User: My target is the DRBM domain of human double-stranded RNA-binding protein Staufen homolog 2.

Target sequence: SEISLVFEIALKRNMPVSFEVIKESGPPHMKSFVTRVSVGEFSAEGEGNSKKLSKKRAATTVLQELKK

Starting minibinder, 94 residues: SMSAEERRLERLRARFLKLIKRLALQAVKDGNEDFLMLAGRLDNKIREAKNQDQLENALNEYHVKFKALAKEDPSNKDAKIAAKELKEEIDKID

Folding the sequences together gives this model.
């Protein structure tokens, strides 16, 4: 998965990594979550209608920065 | 030059980062994302700790979190192993 790959890359490069849900908004039937992932000095955010989706999207975005 | 207390802190930091890295590498193989989220946060707190008190506070906080994860999902062997091994290494401090 994208999330597992982020952790794998961070571990191999000896970089700290964390995911944090930084925003939860919207009514109960239309929740929106924003997750920030930090890998060393790189960071990215992702939004989704579930915490899992927001984490997956944040991971996808930061992977583009890590693979450069 | 580093003081004796600074050298001890760096030795403890290295020991716990090595433990967390080993557990996290296994959790990657297991696809255990819930565990990896907690392990990453602890890794950050270990790196950020400025003294032994801060380090021990972080280690104890996450020992509780790993225990809670294992209780919530008894099949989560990564969390169960981490709770046990973290406690064993904490108990060896001093």
């Amino acid at each position: 998965s994208e999330i597992s790959l982020v952790f794998e890359i961070a571990l191999k490069r000896n970089m700290p990594v964390s995911f944090e849900v930084i925003k939860e908004s919207g009514p109960p039937h239309m929740k929106s979550f924003v997750t920030r992932v930090s890998v060393g000095e790189f960071s990215a955010e992702g939004e989704g209608n579930s915490k899992k989706l927001s984490k997956k999207r944040a991971a996808t975005t930061v992977l583009q920065e890590l693979k450069k | 030059s580093m003081s004796a207390e600074e050298r001890r802190l760096e030795r403890l930091r290295a020991r716990f980062l090595k433990l967390i890295k080993r557990l996290a590498l296994q959790a990657v193989k297991d696809g255990n994302e819930d565990f990896l989220m907690l392990a990453g946060r602890l890794d950050n707190k270990i790196r950020e700790a400025k003294n032994q008190d801060q380090l021990e506070n972080a280690l104890n906080e996450y020992h509780v979190k790993f225990k809670a994860l294992a209780k919530e999902d008894p099949s989560n062997k990564d969390a169960k192993i981490a709770a046990k091994e973290l406690k064993e290494e904490i108990d060896k401090i001093d």

What is the site like?

Model: It spans helical target residues I3, S4, F7, E8, A10, L11, K12, K52 and K55, loop residues S1, N14, M15 and P16, and a strand from V17 to F19. Every structure and binding outcome here is computed rather than measured.

User: The starting binder has no reliable placement on the target, so its contacts are unknown. What would you anticipate from G40V and R47N, in its second helix?

Model: Essentially no predicted change. The mutant also lacks a convincing binding mode, so the starting design remains the current lead.

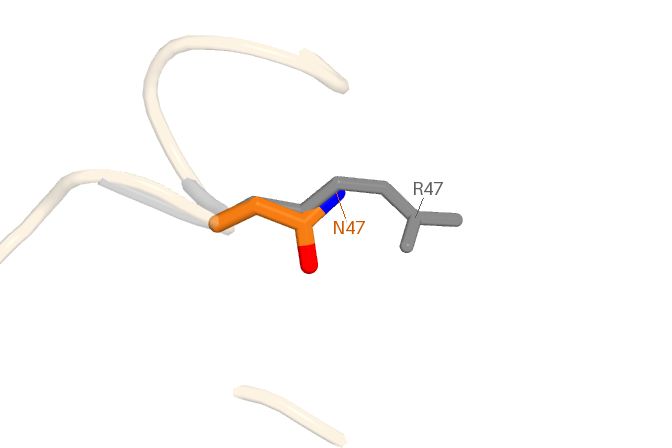
R47N, with the old binder overlaid on the new pose, old side chain gray and new orange; target residues, blue in close-ups, are too distant to draw. These views use one predicted model apiece and draw its polar contacts as dashes; the text follows the consensus of the predictions, so the two can differ.

User: Identify the impact of A24F in helix 1 and R41E in helix 2.

Model: Predicted binding is just as poor. There is still no dependable interface to interpret, and neither mutation is kept.

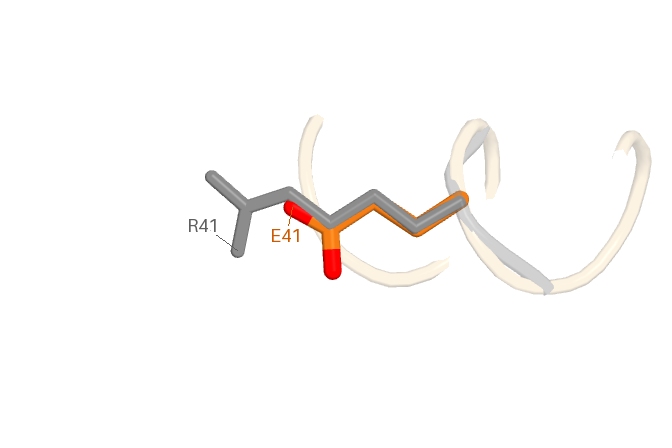
R41E, with the old binder overlaid on the new pose and no target residue in drawing range.

User: Does E61Q, in helix 3, do any damage?

Model: No, but the prediction stays equally poor. Removing this charge leaves the placement unresolved, and the mutation is dropped.

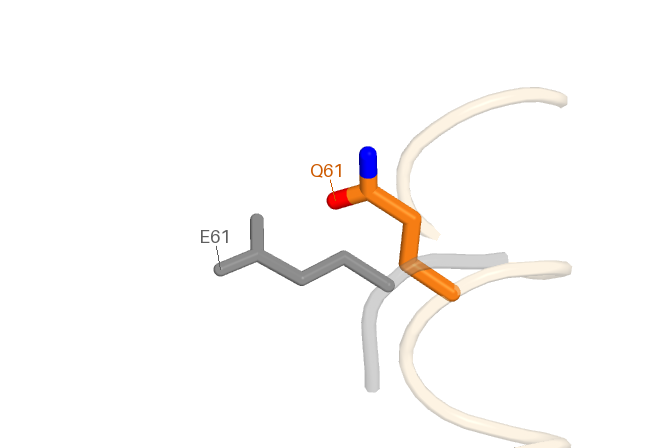
E61Q, with no target residue near enough to draw.

User: What would you expect from D43W and R47Y, replacing two charged residues in helix 2?

Model: A large predicted improvement, making this the current lead. The binder now docks, with W43 against target L11, N14, M15 and P16, and Y47 on P16. The rings, a helical turn apart, probably cover this largely nonpolar patch, though their contributions cannot be separated.

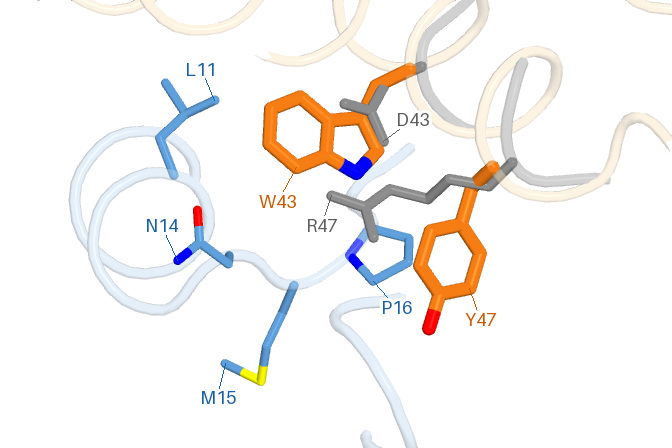
D43W and R47Y with target L11, N14, M15 and P16.

User: How does Y47I affect binding, given that the tyrosine rests on target P16?

Model: Predicted binding strength increases, and this becomes the current lead. I47 still meets P16, while binder V28 gains contact with target F7. A smaller hydrophobic side chain apparently suffices beside the proline and may let the binder settle differently.

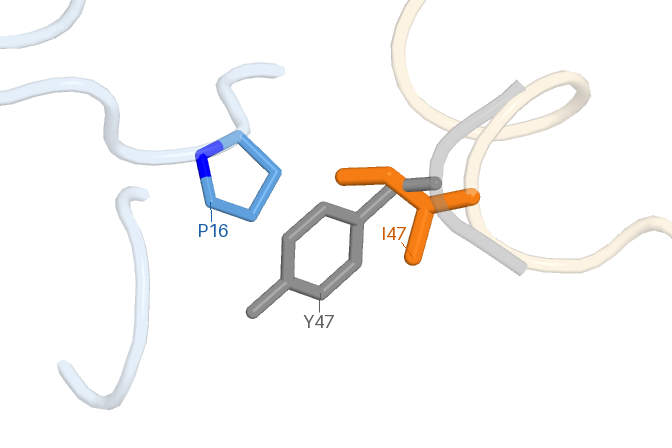
Y47I with target P16.

User: Binder W43 touches target L11, N14 and P16, while E61 has no stable contact. Do W43A and E61K damage the interface?

Model: Yes, predicted binding suffers greatly. Neither new residue holds the target. Binder K21 and N44 lose hydrogen bonds to target N14 and the V17 backbone, and I47 leaves P16. Binder M37 gains target K55 and R41 bonds to the F19 backbone, but these do not compensate. Losing the large ring is the likelier cause.

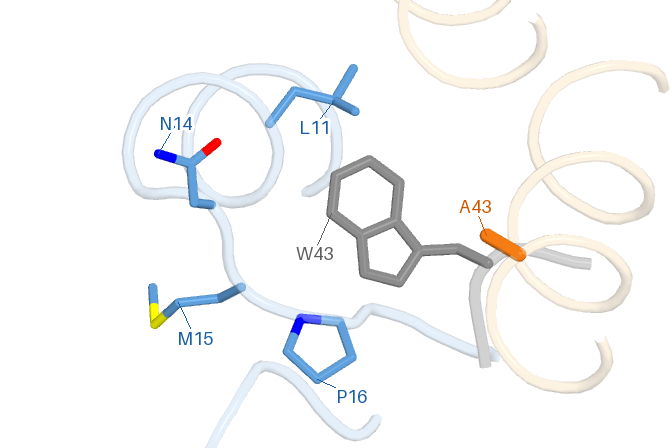
W43A with target L11, N14, M15 and P16.

User: Binder V28 lies against target F7 and E8, and M37 against I3, F7 and F19. What would V28I with M37E bring?

Model: A steep predicted decline, with no reliable docking left. Putting a carboxylate in that hydrophobic cluster is plausibly costly, although V28I may contribute.

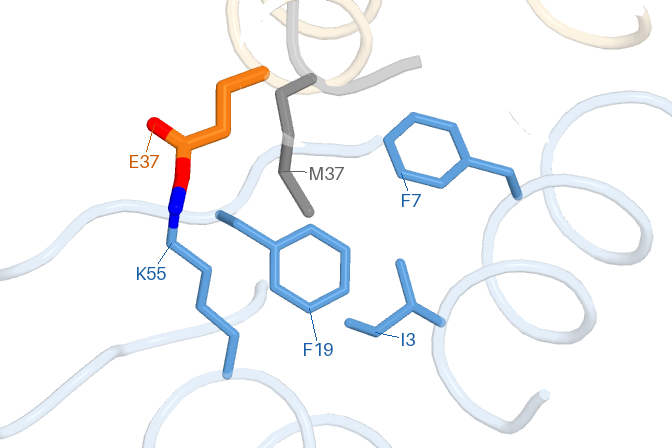
M37E with target I3, F7, F19 and K55.

User: Identify the impact of L25W with W43Q. Both original residues touch target L11, and W43 also meets N14 and P16.

Model: Modelled binding strength decreases. W25 spreads across target E8, L11 and K12, and binder K21 gains L11, but Q43 only grazes M15 and P16. Binder M37 loses target F7, and I47 loses P16. Extra coverage from helix 1 seemingly cannot replace the packing of helix 2.

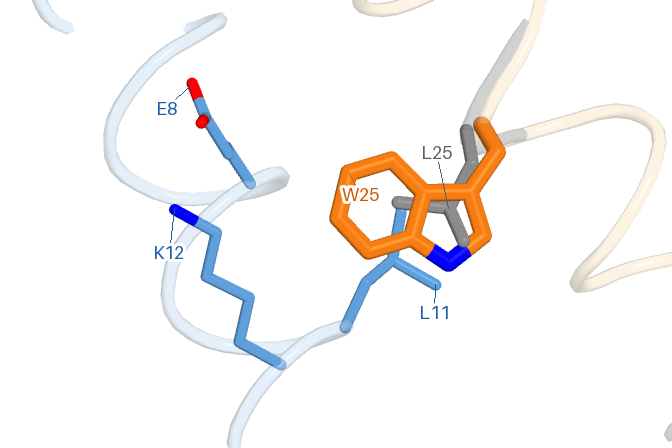
L25W with target E8, L11 and K12.

User: Binder E33 hydrogen-bonds to target S1 and touches I3. Is E33L harmful when paired with W43L, at the L11 patch?

Model: Yes, binding is expected to suffer badly, and the binder has no trustworthy placement. Leucine offers neither glutamate's hydrogen bond nor tryptophan's broad surface, and either loss could matter.

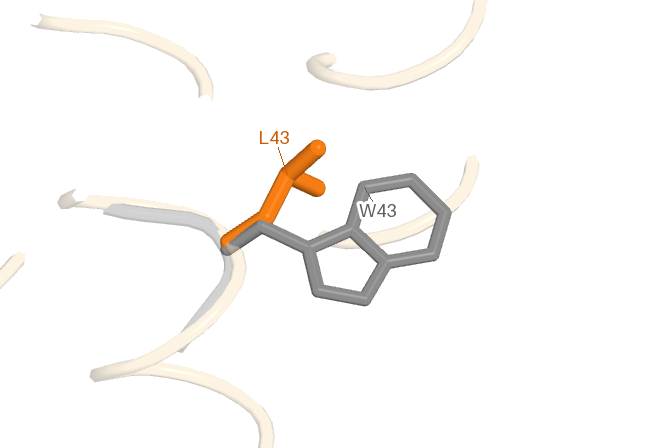
W43L, with the old binder overlaid on the new pose and no target residue in range.

User: What would you anticipate from A24M, W43R and K92S? Binder A24 and W43 share target L11, while K92, in helix 4, has no lasting contact.

Model: A predicted improvement, and all three enter the current lead. M24 reaches target F7 as well as L11. R43 lies along L11 and hydrogen-bonds to the M15 backbone, while S92 stays uninvolved. Binder K21, L36 and M37 gain packing on target L11, S4 and K55, respectively, though K21 loses its bond to N14, V28 leaves F7 and I47 leaves P16. Methionine's reach and arginine's nonpolar stem and polar tip may both help, but neither is isolated.

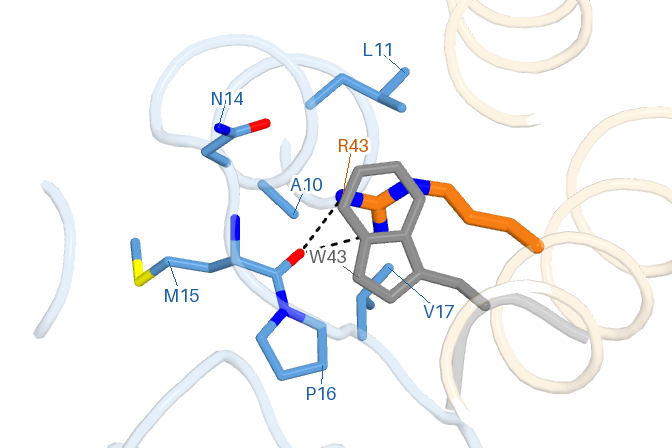
W43R with target A10, L11, N14, M15, P16 and V17.

User: Binder V28 now touches target E8, and L36 touches S4 and F7. What is the effect of V28Y with L36V?

Model: Predicted binding strength falls sharply. The binder sits differently, with neither new residue engaged. Tyrosine may crowd the interface, or valine may be too short to reach F7.

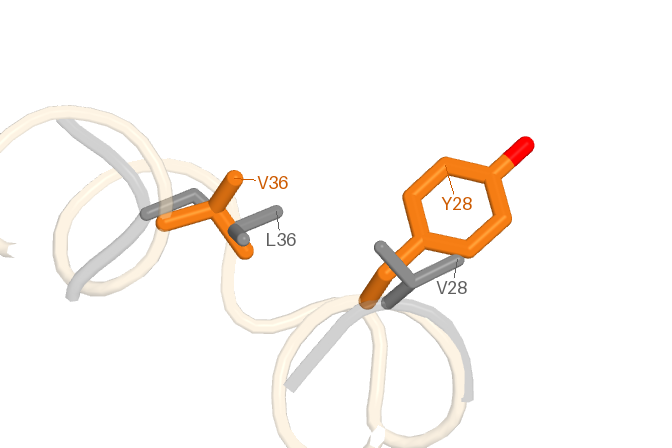
L36V and V28Y, with the old binder overlaid on the new pose and no target residue in range.

User: Do V28A, R43I and K65R hurt? Binder V28 meets target E8, R43 holds L11 and M15, and K65, in helix 3, has no regular partner.

Model: Yes, severely, according to the prediction, and no credible binding mode remains. Isoleucine cannot make arginine's side-chain hydrogen bond and alanine offers less packing, so several losses may combine.

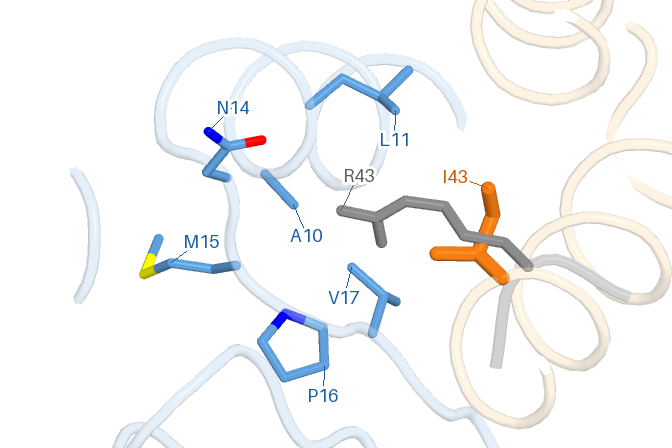
R43I with target A10, L11, N14, M15, P16 and V17.

User: What would you expect from M37E alone? The methionine contacts target I3, F7, F19 and K55.

Model: A decline in predicted binding. E37 keeps F7 and forms a salt bridge with K55, but gives up I3 and F19. The charge pair apparently does not repay the lost hydrophobic packing.

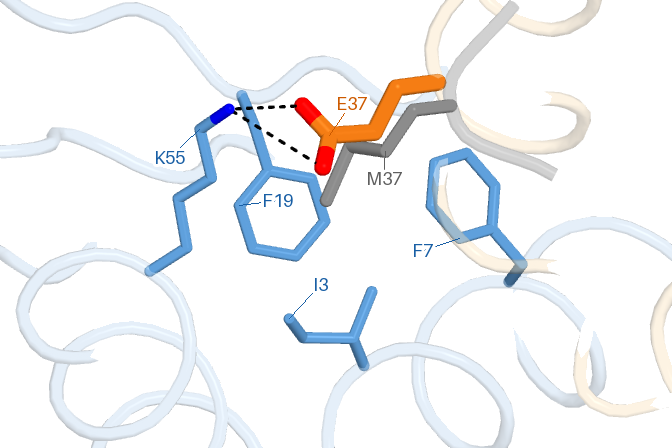
M37E with target I3, F7, F19 and K55.

User: Identify the impact of M37F in that same cluster, together with I81T at a noncontacting position in helix 4.

Model: Predicted binding strength is about the same, so the current lead stays. F37 keeps methionine's partners and adds target K52, which also forms a salt bridge with binder E33. The cluster seems to accept another large hydrophobic residue, but the added contacts bring no clear gain.

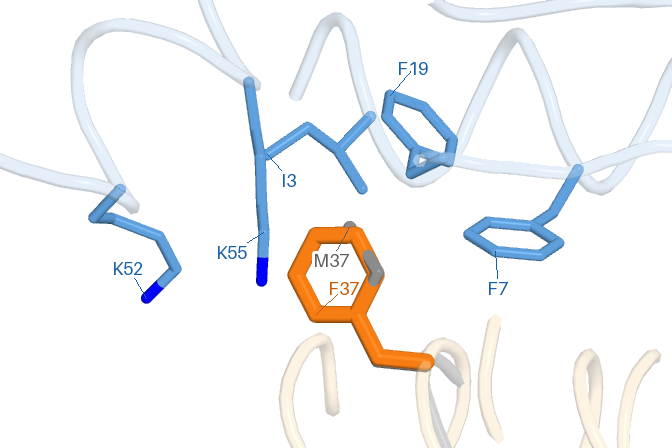
M37F with target I3, F7, F19, K52 and K55.

User: Binder L69, in helix 3, makes no consistent target contact. Does L69R damage binding?

Model: Yes, predicted binding suffers. R69 does not engage the target either, while binder E33 gains a salt bridge to target K52 and I47 regains P16. The contacts do not explain this decline.

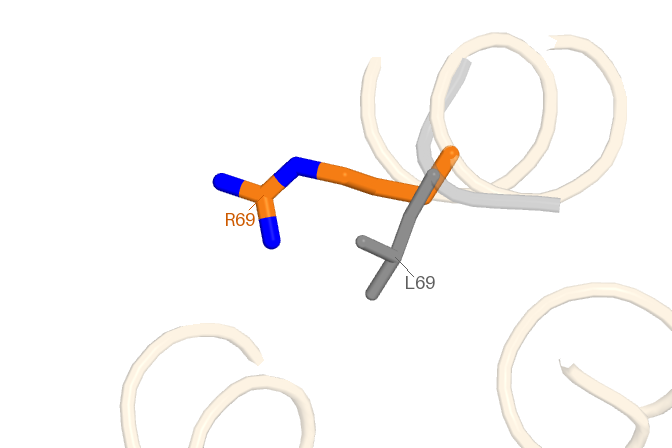
L69R, with no target residue near enough to draw.

User: What would K21M, M24Y and L36W bring? Binder K21 touches target L11 and bonds to its backbone, M24 covers F7 and L11, and L36 meets S4 and F7.

Model: A large predicted decline. The binder adopts another pose in which none of these positions holds the target. The bulky rings may overfill the space around F7, and methionine cannot replace lysine's hydrogen bond.

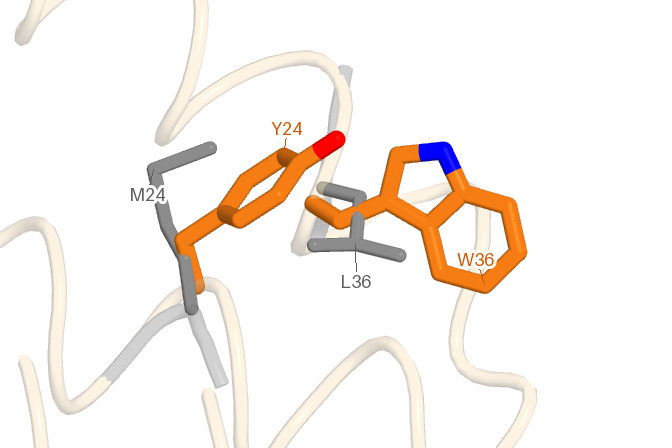
M24Y and L36W, with the old binder overlaid on the new pose and no target residue in range.

User: How does R43S alone affect binding, given arginine's contacts with target L11 and the M15 backbone?

Model: Computed binding strength drops steeply. S43 makes no stable contact. Binder K21 trades its bond to the target L11 backbone for one to N14, and N44 gains one to S18, while L36 loses S4 and M37 loses K55. This suggests that a long side chain at 43 helps seat the whole interface.

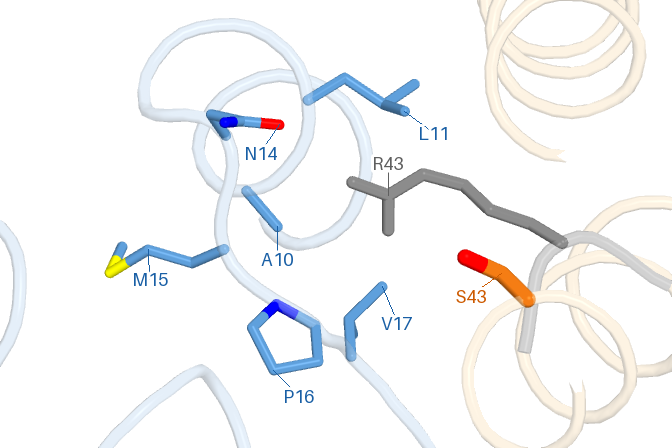
R43S with target A10, L11, N14, M15, P16 and V17.

User: Do V28R, E33Y and M37Y harm the interface? Binder V28 touches target E8, E33 meets S1 and I3, and M37 occupies the cluster around F7.

Model: Yes, binding is predicted to weaken. The binder shifts, and none of the new residues keeps a target partner. The larger side chains may not fit the earlier arrangement, but no single mutation can be blamed.

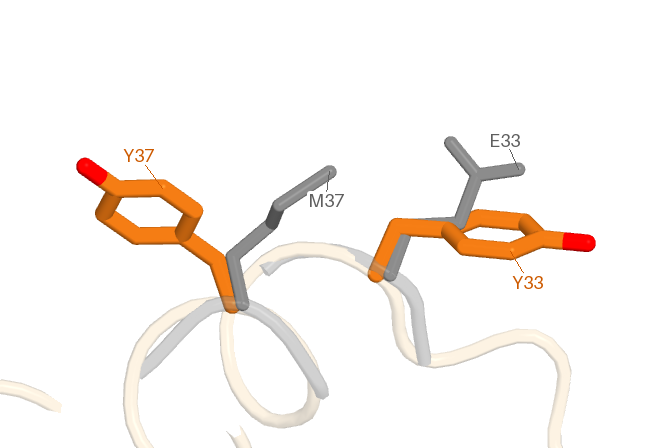
M37Y and E33Y, with the old binder overlaid on the new pose and no target residue in range.

User: What would you anticipate from M37T, where methionine meets target I3, F7, F19 and K55?

Model: A large predicted decline. T37 only brushes F7, F19 and K55, and binder K21 loses its bond to the target L11 backbone. Binder E33 and R41 gain salt bridges to target K52 and E20, respectively, and R41 bonds to the F19 backbone. Threonine is probably too short for the cluster, and these polar gains do not make up for it.

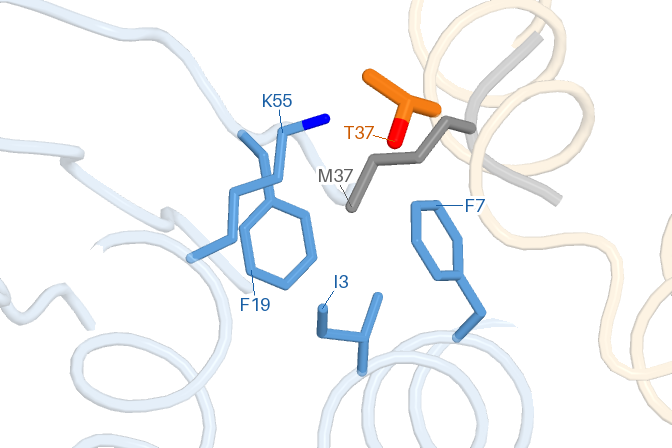
M37T with target I3, F7, F19 and K55.

User: Which design is best overall, and what does this target want?

Model: The best carries A24M, D43R, R47I and K92S relative to the start, with far better predicted binding and a confidently modelled interface.

Final sequence: SMSAEERRLERLRARFLKLIKRLMLQAVKDGNEDFLMLAGRLRNKIIEAKNQDQLENALNEYHVKFKALAKEDPSNKDAKIAAKELKEEIDSID

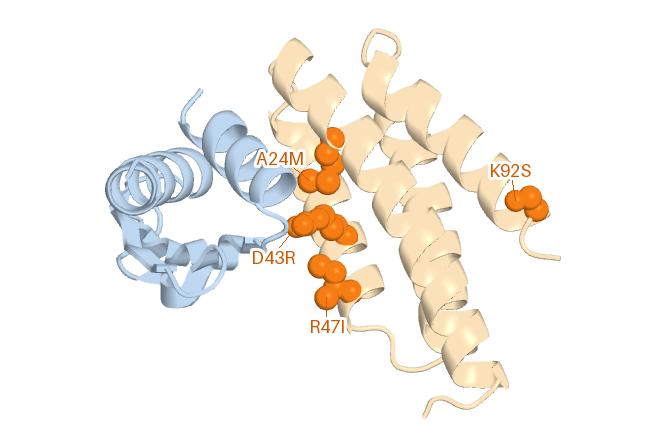
The final complex, with the target pale blue, the binder pale orange and side chains that differ from the start as orange spheres.

The predictions favor covering the target's hydrophobic surface with binder helices 1 and 2. Position 37 suits a large nonpolar residue, methionine or phenylalanine, against target I3, F7 and F19. Position 43 suits a long side chain spanning target L11 and the adjacent loop: tryptophan serves, and the best design uses arginine, which also bonds to the M15 backbone.

Binder M24, L25, V28 and L36 supply nonpolar packing along the target helix from S4 to K12. Around them, polar K21 and N44 hydrogen-bond to the target backbone at L11 and V17, and E33 bonds to S1, though none of these supporting positions is tested alone.

The predictions disfavor short side chains at 43, glutamate or threonine at 37, and trading hydrophobic coverage for salt bridges. Less certainly, since the evidence comes from combined mutations, they also argue against bulky rings at 24, 28 and 36.